How can a small protein grip a surface where greasy side chains lie among charged ones? The site on this response regulator receiver protein from Labilithrix posed that problem: its methionines, alanines and phenylalanine offered nonpolar surface to bury, while nearby aspartates needed water or polar partners. Every structure and outcome described here was computed, and no binding was measured.

Target sequence: MKRPMGADEDRPVVLVVDDDEDHLMMLEASFDAAGYEVLTAASFADASKKLMESSVDALVADLTLGDGSALDLLPPLGDRRPRVAIVLSGFDRPEDFERARAAGFDAHLVKPTPFDRLTSIIDEGLKKRASGVQLARPRPGNGPKRAPY

Starting minibinder, 93 residues: SRKERIKKKFEEFMNRVLEEGPDPKIFKELNEYFKEEVKGYSKDDKKIAARLVYDLYLSISTLKKKGKFTKKNVEEEFEEFDEEFLELIKKNE

Here is the predicted structure of the unmutated complex.
């Protein structure tokens, strides 16, 4: 059963997973400032637990964790998986790209990654699902004279 | 003026980075400062503010990892950051 989005109905829930506590702190602060609800995990085990216990809209995970590979986080979740999943790695290796894709990740990015690359992938992935139910939108083209903020 | 107050704040953060290194706690504090400064901005503009801080952190951390953590290089990164943030402020005037 899918849990509701976080406490703020407008804020997508992002789970950030990284065993580097400095980078985890910085990602948490940055996603929070960007208007996301943020959950954090510093290990594979904690990430697995939070994915089972919480409704997570997007996953951003470092590929190599001290207690496992982020690539093993998604397959057990099935339909409960986050709608968007990004894995970050220190090296651009073809086998890591293919393994990430096979595990169901939507993107494999090499660190350091600009923050707007992360938010763009998340926002596009979440909007793509909304666009897929476009017939449920009230009226195409009946927006304000300029785009919403 | 608001722009002068913000520029002074950037200088204070830059000096802390020069003295202490790119400690993520400094950049978290910078994020907290800007959350108040951009409180009424659009979601997209708040994301721009968060991006500028995170990318500054990455750039300066990369300078340190590459042995290029010098006053000149750090000042250049903060100058670019300052210019982009003031453009964001100007857009929302």
């Amino acid at each position: 059963m899918k849990r509701p989005m976080g406490a703020d109905e407008d804020r997508p829930v992002v789970l950030v997973v990284d065993d580097d506590e400095d980078h985890l702190m910085m990602l948490e602060a940055s996603f929070d400032a960007a208007g996301y609800e943020v959950l954090t995990a510093a290990s594979f085990a904690d990430a697995s637990k939070k994915l089972m216990e919480s409704s997570v809209d997007a996953l951003v995970a470092d590929l190599t964790l001290g207690d496992g590979s982020a690539l093993d986080l998604l397959p057990p979740l099935g339909d409960r998986r986050p709608r968007v999943a990004i894995v970050l790695s220190g090296f651009d290796r073809p086998e890591d790209f293919e393994r990430a894709r096979a595990a169901g990740f939507d993107a494999h990015l090499v660190k350091p990654t600009p923050f707007d690359r992360l938010t763009s992938i998340i926002d596009e992935g979440l909007k793509k699902r909304a666009s897929g139910v476009q017939l449920a939108r009230p009226r195409p083209g009946n927006g304000p004279k300029r785009a919403p903020y | 003026s608001r722009k002068e107050r913000i520029k002074k704040k950037f200088e204070e953060f830059m000096n802390r980075v020069l003295e202490e290194g790119p400690d993520p706690k400094i950049f978290k504090e910078l994020n907290e400062y800007f959350k108040e400064e951009v409180k009424g901005y659009s979601k997209d503009d708040k994301k721009i503010a968060a991006r500028l801080v995170y990318d500054l952190y990455l750039s300066i951390s990369t300078l340190k990892k590459k042995g290029k953590f010098t006053k000149k290089n750090v000042e250049e990164e903060f100058e670019e950051f300052d210019e982009e943030f003031l453009e964001l402020i100007k857009k929302n005037e």

The binder met the target with its second and third helices. Each candidate was made from the best design so far, called the working design, and compared with it.

The first candidate had serine in place of the binder's Lys35, which formed a salt bridge from the second helix to target Asp32 and rested against Ala33. Predicted binding was on par with that of the working design, so lysine stayed. Serine lost the bridge and only grazed Ala33, suggesting that this charge pair contributed little.

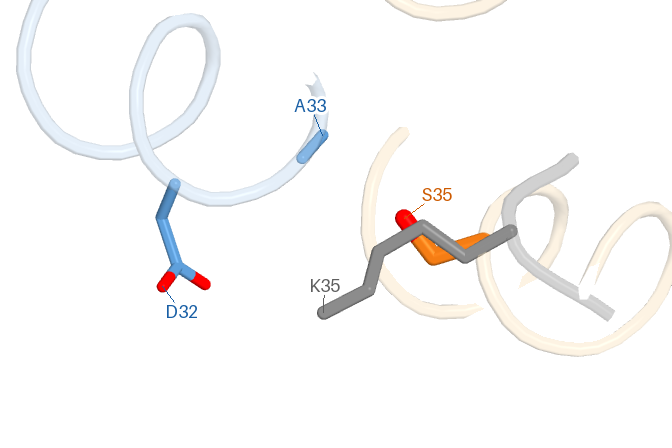
Serine in place of Lys35 near target Asp32 and Ala33, with the old side chain gray, the new one orange and target residues blue. These views use one predicted model apiece and draw its polar contacts as dashes; some don't hold up in repeat predictions, and the text doesn't count them.

Next came threonine in place of Asn31, a second-helix residue that brushed target Met26, Ala29, Ser30 and Ala33. Binding was predicted to be stronger, and this became the working design. Threonine settled against Ala29, while binder Pro24 gained contact with target Met26. Threonine's methyl group probably suited the small nonpolar alanine better than an amide did.

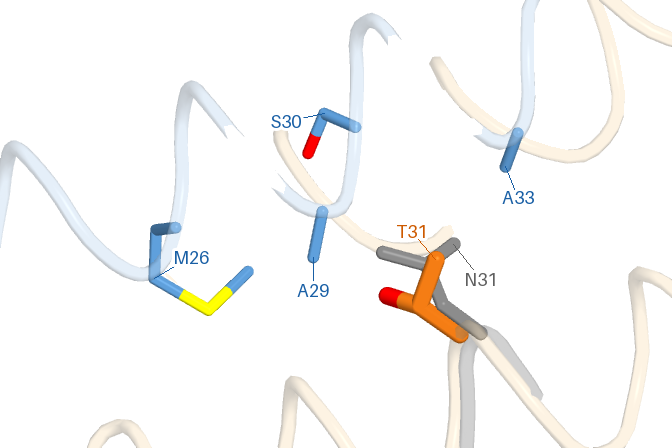
Threonine in place of Asn31, beside target Met26, Ala29, Ser30 and Ala33.

Aspartate in place of Thr31 was combined with glutamate in place of Lys46 and tyrosine in place of Arg51. On the third helix, Lys46 had skimmed target Ala33 and Ala34, and Arg51 had lain against Phe115 and Asp116. Predicted affinity fell sharply, and the candidate was dropped. Tyrosine added a hydrogen bond to target Thr119, but aspartate loosened the contact with Ala29. Adding negative charge near an acidic surface may also have hurt.

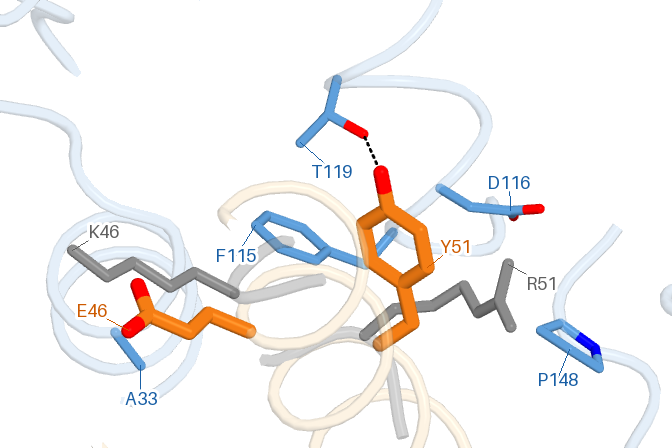
Tyrosine in place of Arg51 and glutamate in place of Lys46, with target Ala33, Phe115, Asp116 and Thr119.

Another candidate carried tyrosine in place of Pro24, isoleucine in place of Lys35 and tryptophan in place of Arg51. The proline, early in the second helix, had touched target Asp22, Met25 and Met26. Modelled binding was far worse than that of the working design, which was retained. Tryptophan hydrogen-bonded to target Thr119, but the Asp32 bridge vanished and the second helix lost contacts with Met25, Met26 and Ala29. The bulkier residues may have unseated it.

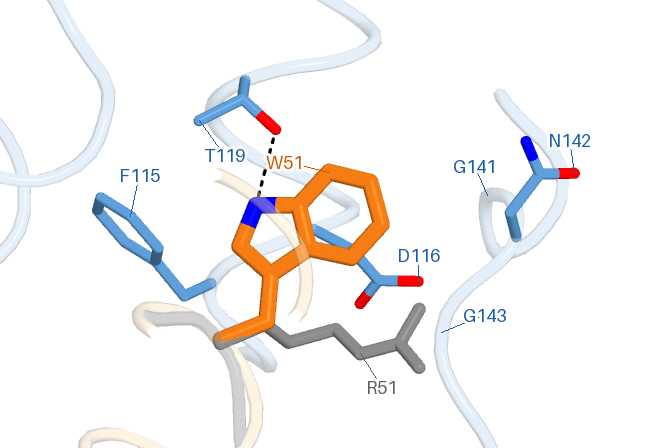
Tryptophan in place of Arg51 near target Phe115, Asp116 and Thr119, with the old binder laid onto the new pose.

Arginine in place of Lys25 came with valine in place of Lys43 and glutamine in place of Lys46. Lys25 had leaned on target Met25, whereas Lys43 had scarcely reached Asp8, and Lys46 had only skimmed Ala33 and Ala34. Predicted binding was about the same, and none was kept. Arginine preserved the Met25 contact, plausibly through its similar hydrocarbon stem, and the other two positions remained peripheral.

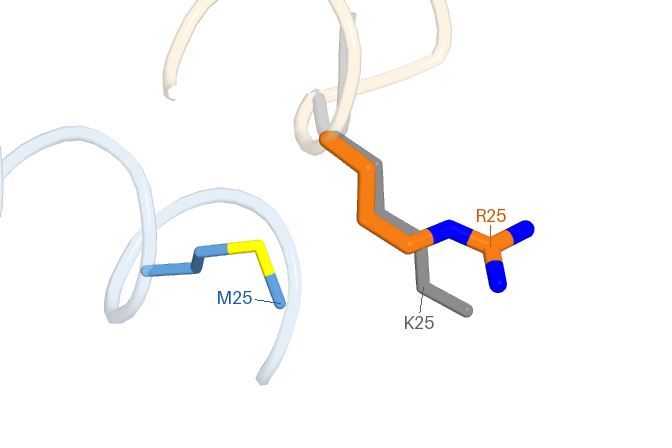
Arginine in place of Lys25, beside target Met25.

The next candidate had leucine in place of Thr31, threonine in place of Arg51 and valine in place of Asp55. From the third helix, Asp55 had hydrogen-bonded to the backbone of target Phe115. Computed affinity went down, so the set was discarded. Leucine reached target Ala29 and Ser30, and threonine bonded to the Asp116 backbone, but valine made no lasting contact. Its side chain cannot accept a hydrogen bond, which may explain part of the loss.

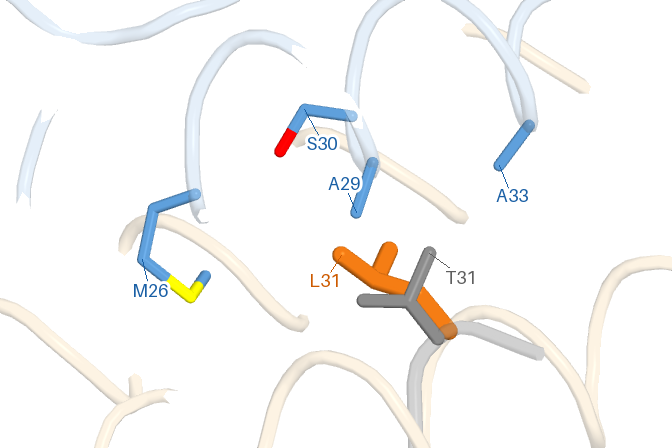
Leucine in place of Thr31, with target Met26, Ala29, Ser30 and Ala33.

Threonine in place of Tyr57 changed a third-helix residue that lay against target Met26. Predicted binding was far worse than that of the working design, and tyrosine stayed. Threonine still touched Met26, but binder Pro24 lost target Met25 and Met26, and binder Lys25 lost Met25. The large ring seemed to support the fit around both methionines.

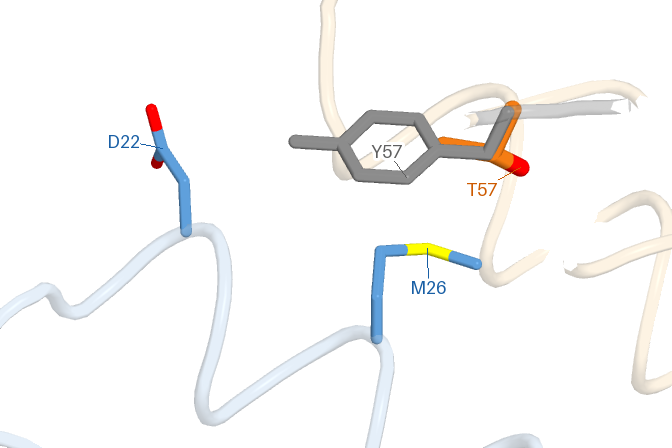
Threonine in place of Tyr57, near target Asp22 and Met26.

Asparagine in place of Pro24 was tried with arginine in place of Lys47 and lysine in place of Arg51. Lys47, on the third helix, had touched target Ala34 and Tyr36 and paired with Asp123. Binding was computed to be much weaker, and all three were set aside. Arginine kept those contacts, but Asn24 gave up the target's methionines while bonding to the Asp22 backbone, and Lys51 no longer reached target Phe115. New hydrogen bonds apparently did not make up for a poorer overall fit.

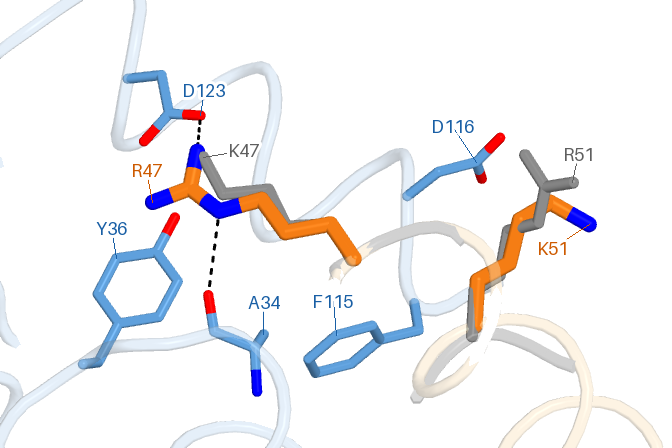
Arginine in place of Lys47 and lysine in place of Arg51, with target Ala34, Tyr36, Phe115, Asp116 and Asp123.

Arginine in place of Lys35 again altered the partner of target Asp32 and Ala33. Predicted affinity stayed level, leaving the working design unchanged. Arginine maintained the salt bridge, although binder Thr31 slipped from target Ala29. Like serine, it suggested that different polar residues could serve here.

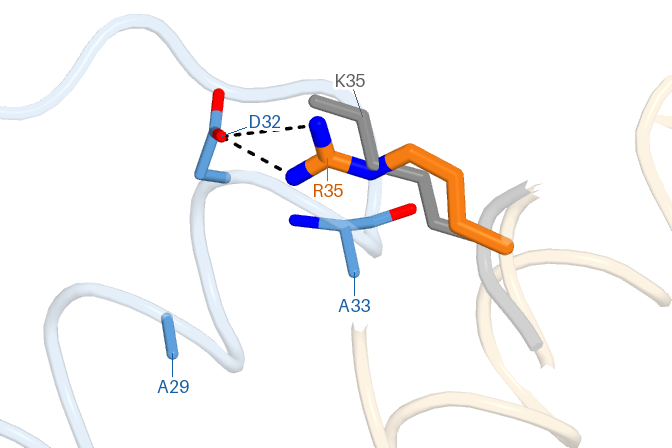
Arginine in place of Lys35, near target Ala29, Asp32 and Ala33.

One candidate joined tyrosine in place of Pro24, glutamine in place of Phe27 and tryptophan in place of Leu58. Phe27, on the second helix, had shared target Met26 with the proline, while Leu58, on the third, had touched target Pro112. Modelled binding was far poorer than that of the working design, and the candidate was abandoned. No reliable arrangement of the complex emerged, so contacts could not explain the result.

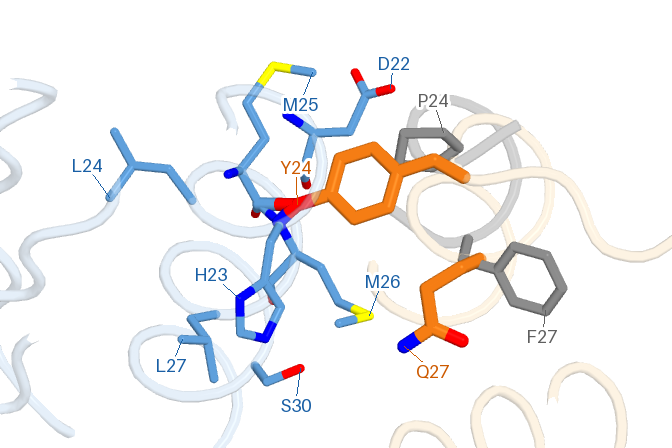
Tyrosine in place of Pro24 and glutamine in place of Phe27, with target Asp22, His23, Met25 and Met26.

Valine in place of Ala50 enlarged a third-helix residue nestled against target Ala33 and Ala34. Predicted binding was weaker, so alanine remained. Valine reached target Ser30, Ala33 and Phe115, but binder Lys28, Thr31 and Lys47 lost their respective contacts with target Met25, Ala29 and Ala34. The branched side chain probably acted as a wedge between closely fitted helices.

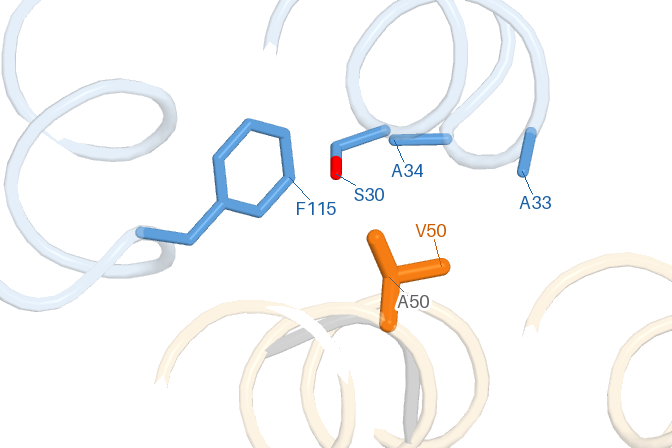
Valine in place of Ala50 near target Ser30, Ala33, Ala34 and Phe115, with the old binder laid onto the new pose.

Serine in place of Pro24 accompanied aspartate in place of Ser42 and glutamate in place of Lys43. Only the proline had made firm contact, at target Asp22 and the methionines; Ser42 lay in a loop. Computed affinity was essentially flat, and none was adopted. Serine hydrogen-bonded to Asp22 and still touched Met26, perhaps offsetting the loss of Met25, while the new acidic residues hardly engaged the target.

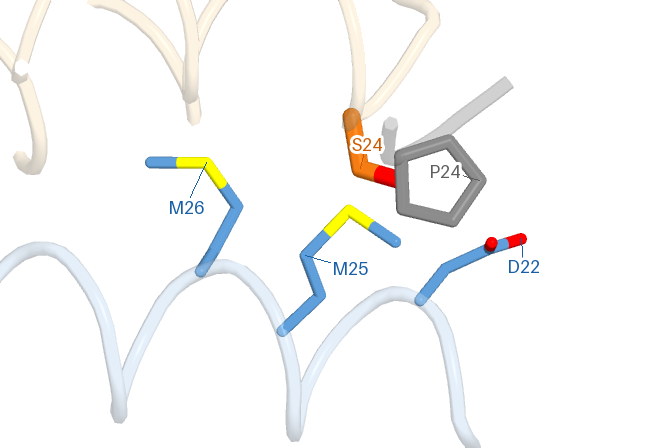
Serine in place of Pro24, beside target Asp22, Met25 and Met26.

Tryptophan in place of Lys35 put an aromatic residue where lysine had met target Asp32 and Ala33. Predicted binding was much worse than that of the working design, which kept its lysine. Tryptophan touched Ala33 and lacked the salt bridge. Since serine had shed that bridge without penalty, the ring's bulk was the likelier cause, though the contacts did not show how.

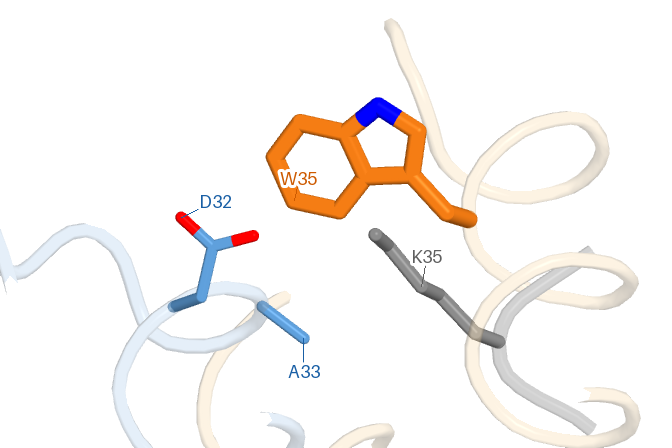
Tryptophan in place of Lys35, near target Asp32 and Ala33.

Leucine in place of Tyr54 changed a third-helix residue that hydrogen-bonded to target His23 and lay among Met26, Leu27, Ser30 and Phe115. Binding was predicted to be weaker, and tyrosine was retained. Leucine reached only Met26 and Phe115, and binder Asp55 lost its bond to the target backbone. Hydrophobicity alone apparently could not replace the reach of the ring and its hydroxyl.

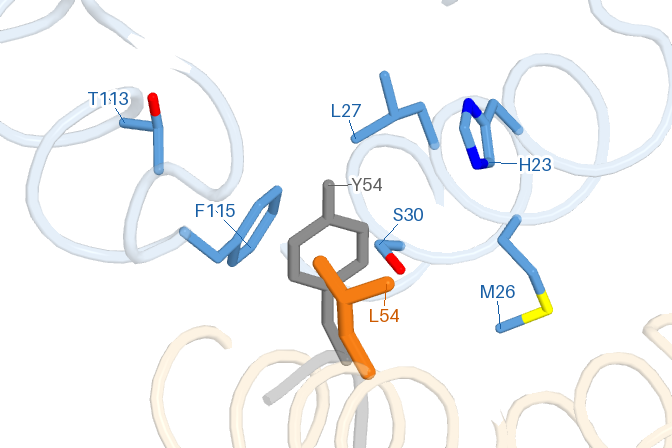
Leucine in place of Tyr54, among target His23, Met26, Leu27, Ser30 and Phe115.

Isoleucine in place of Phe27, alanine in place of Thr31 and glutamine in place of Asp55 altered the partners of target Met26, Ala29 and Phe115, respectively. Modelled affinity dropped steeply, and the working design stood. Isoleucine still met Met26, but alanine scarcely reached Ala29 and glutamine did not sustain the backbone bond. These losses may have added up, though their shares could not be separated.

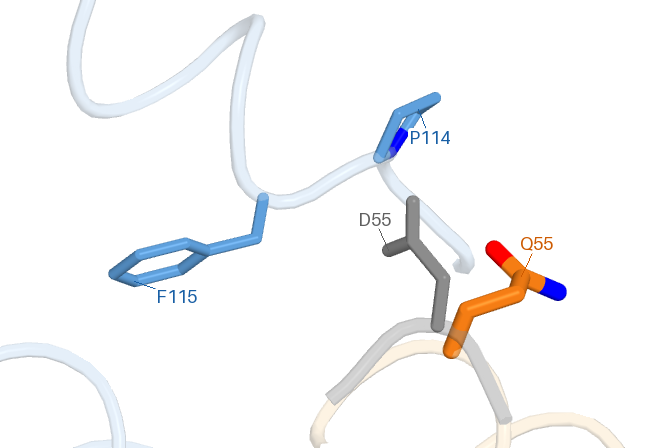
Glutamine in place of Asp55, near target Pro114 and Phe115.

Histidine in place of the binder's Pro22 came with alanine in place of Pro24 and glycine in place of Arg51. Pro22, in a loop, had no regular partner; Pro24 had touched target Asp22, Met25 and Met26, and Arg51 had touched target Phe115 and Asp116. Predicted binding was better than that of the working design, and all three were carried forward. Histidine stayed clear, alanine kept only Asp22 and glycine grazed Phe115, while binder Asp55 gained contact with target Pro114. Removing the long arginine may have let the third helix settle, but the contacts explained little and no substitution could be credited alone.

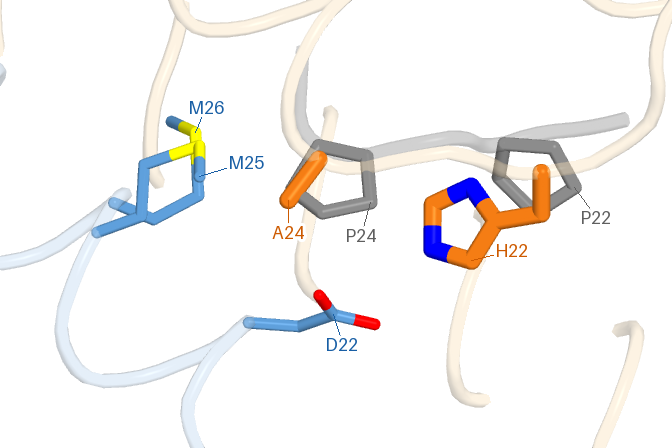
Alanine in place of Pro24 and histidine in place of Pro22, with target Asp22, Met25 and Met26.

The new working design received arginine in place of Lys25, phenylalanine in place of Tyr54 and isoleucine in place of Asp55. The old residues had, in turn, touched target Met25, bonded to His23 and bonded to the Phe115 backbone. Computed binding was weaker, and the set was dropped. Arginine held Met25 and phenylalanine lay against target Met26, Leu27 and Phe115, but the hydrogen bonds from positions 54 and 55 were gone, a likely reason for the decline.

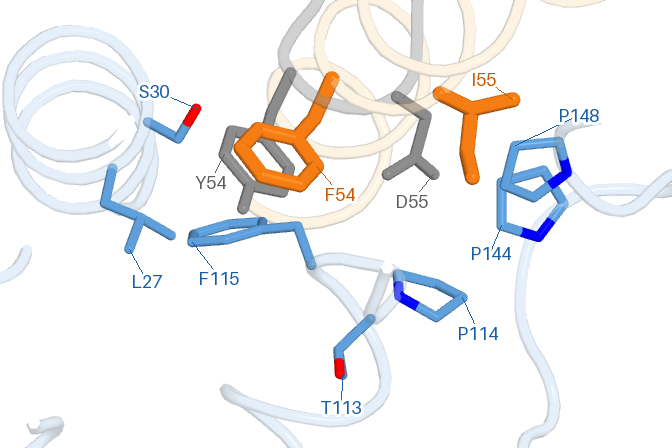
Phenylalanine in place of Tyr54 and isoleucine in place of Asp55, with target Leu27, Ser30, Pro114 and Phe115.

Proline in place of Ala24 was combined with leucine in place of Phe34 and alanine in place of Ser59. Ala24 had touched target Asp22, while the others, on the second and third helices, had no stable target contact. Predicted affinity held about steady, and none was kept. Proline regained target Met25 and Met26, suggesting that these contacts from position 24 were not decisive.

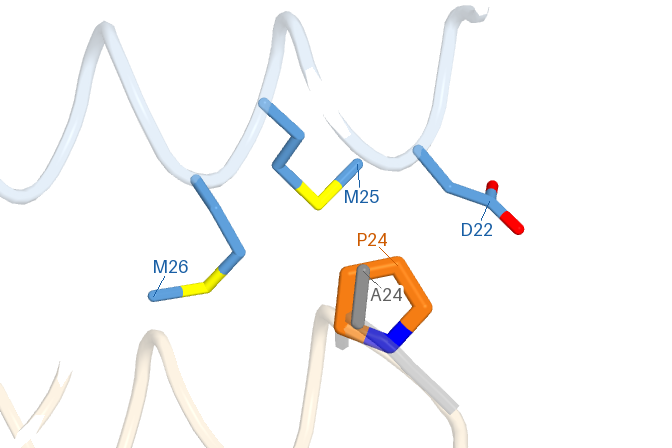
Proline in place of Ala24, beside target Asp22, Met25 and Met26.

The best design overall therefore had histidine in place of Pro22, alanine in place of Pro24, threonine in place of Asn31 and glycine in place of Arg51. It was predicted to bind far better than the starting design, with a confidently modelled interface.

Final sequence: SRKERIKKKFEEFMNRVLEEGHDAKIFKELTEYFKEEVKGYSKDDKKIAAGLVYDLYLSISTLKKKGKFTKKNVEEEFEEFDEEFLELIKKNE

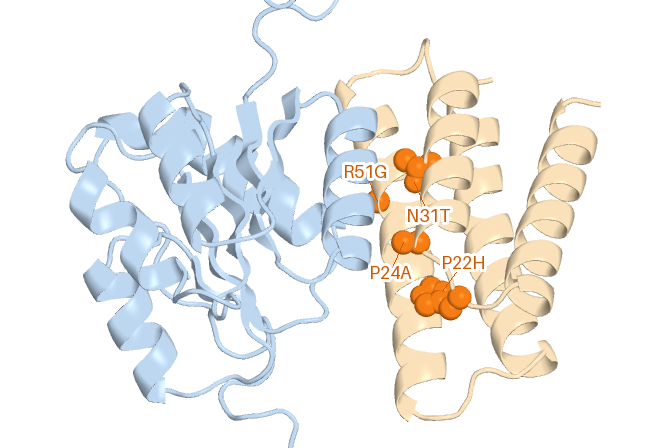
The final complex, with the target pale blue, the binder pale orange and side chains that differ from the start as orange spheres.

The predictions favored a binder that surrounded target Met26 with the aromatic rings of Phe27, Tyr54 and Tyr57, with single substitutions supporting both tyrosines. They also favored hydrogen bonds from binder Tyr54 to target His23 and from binder Asp55 to the target's Phe115 backbone, although Asp55 was never changed alone. Small residues suited the target's alanines: threonine at binder position 31 against Ala29, and alanine at 50 against Ala33 and Ala34. Around this core, binder Lys25 and Lys28 covered target Met25, and binder Lys47 paired with target Asp123.

Binder position 35 accepted lysine, arginine or serine, and position 24 accepted proline, serine or alanine. Position 51 appeared to need no side chain, at least alongside the changes at 22 and 24. The predictions disfavored tryptophan at 35, valine at 50, smaller residues at 54 or 57, and combinations that sacrificed the backbone bond from Asp55.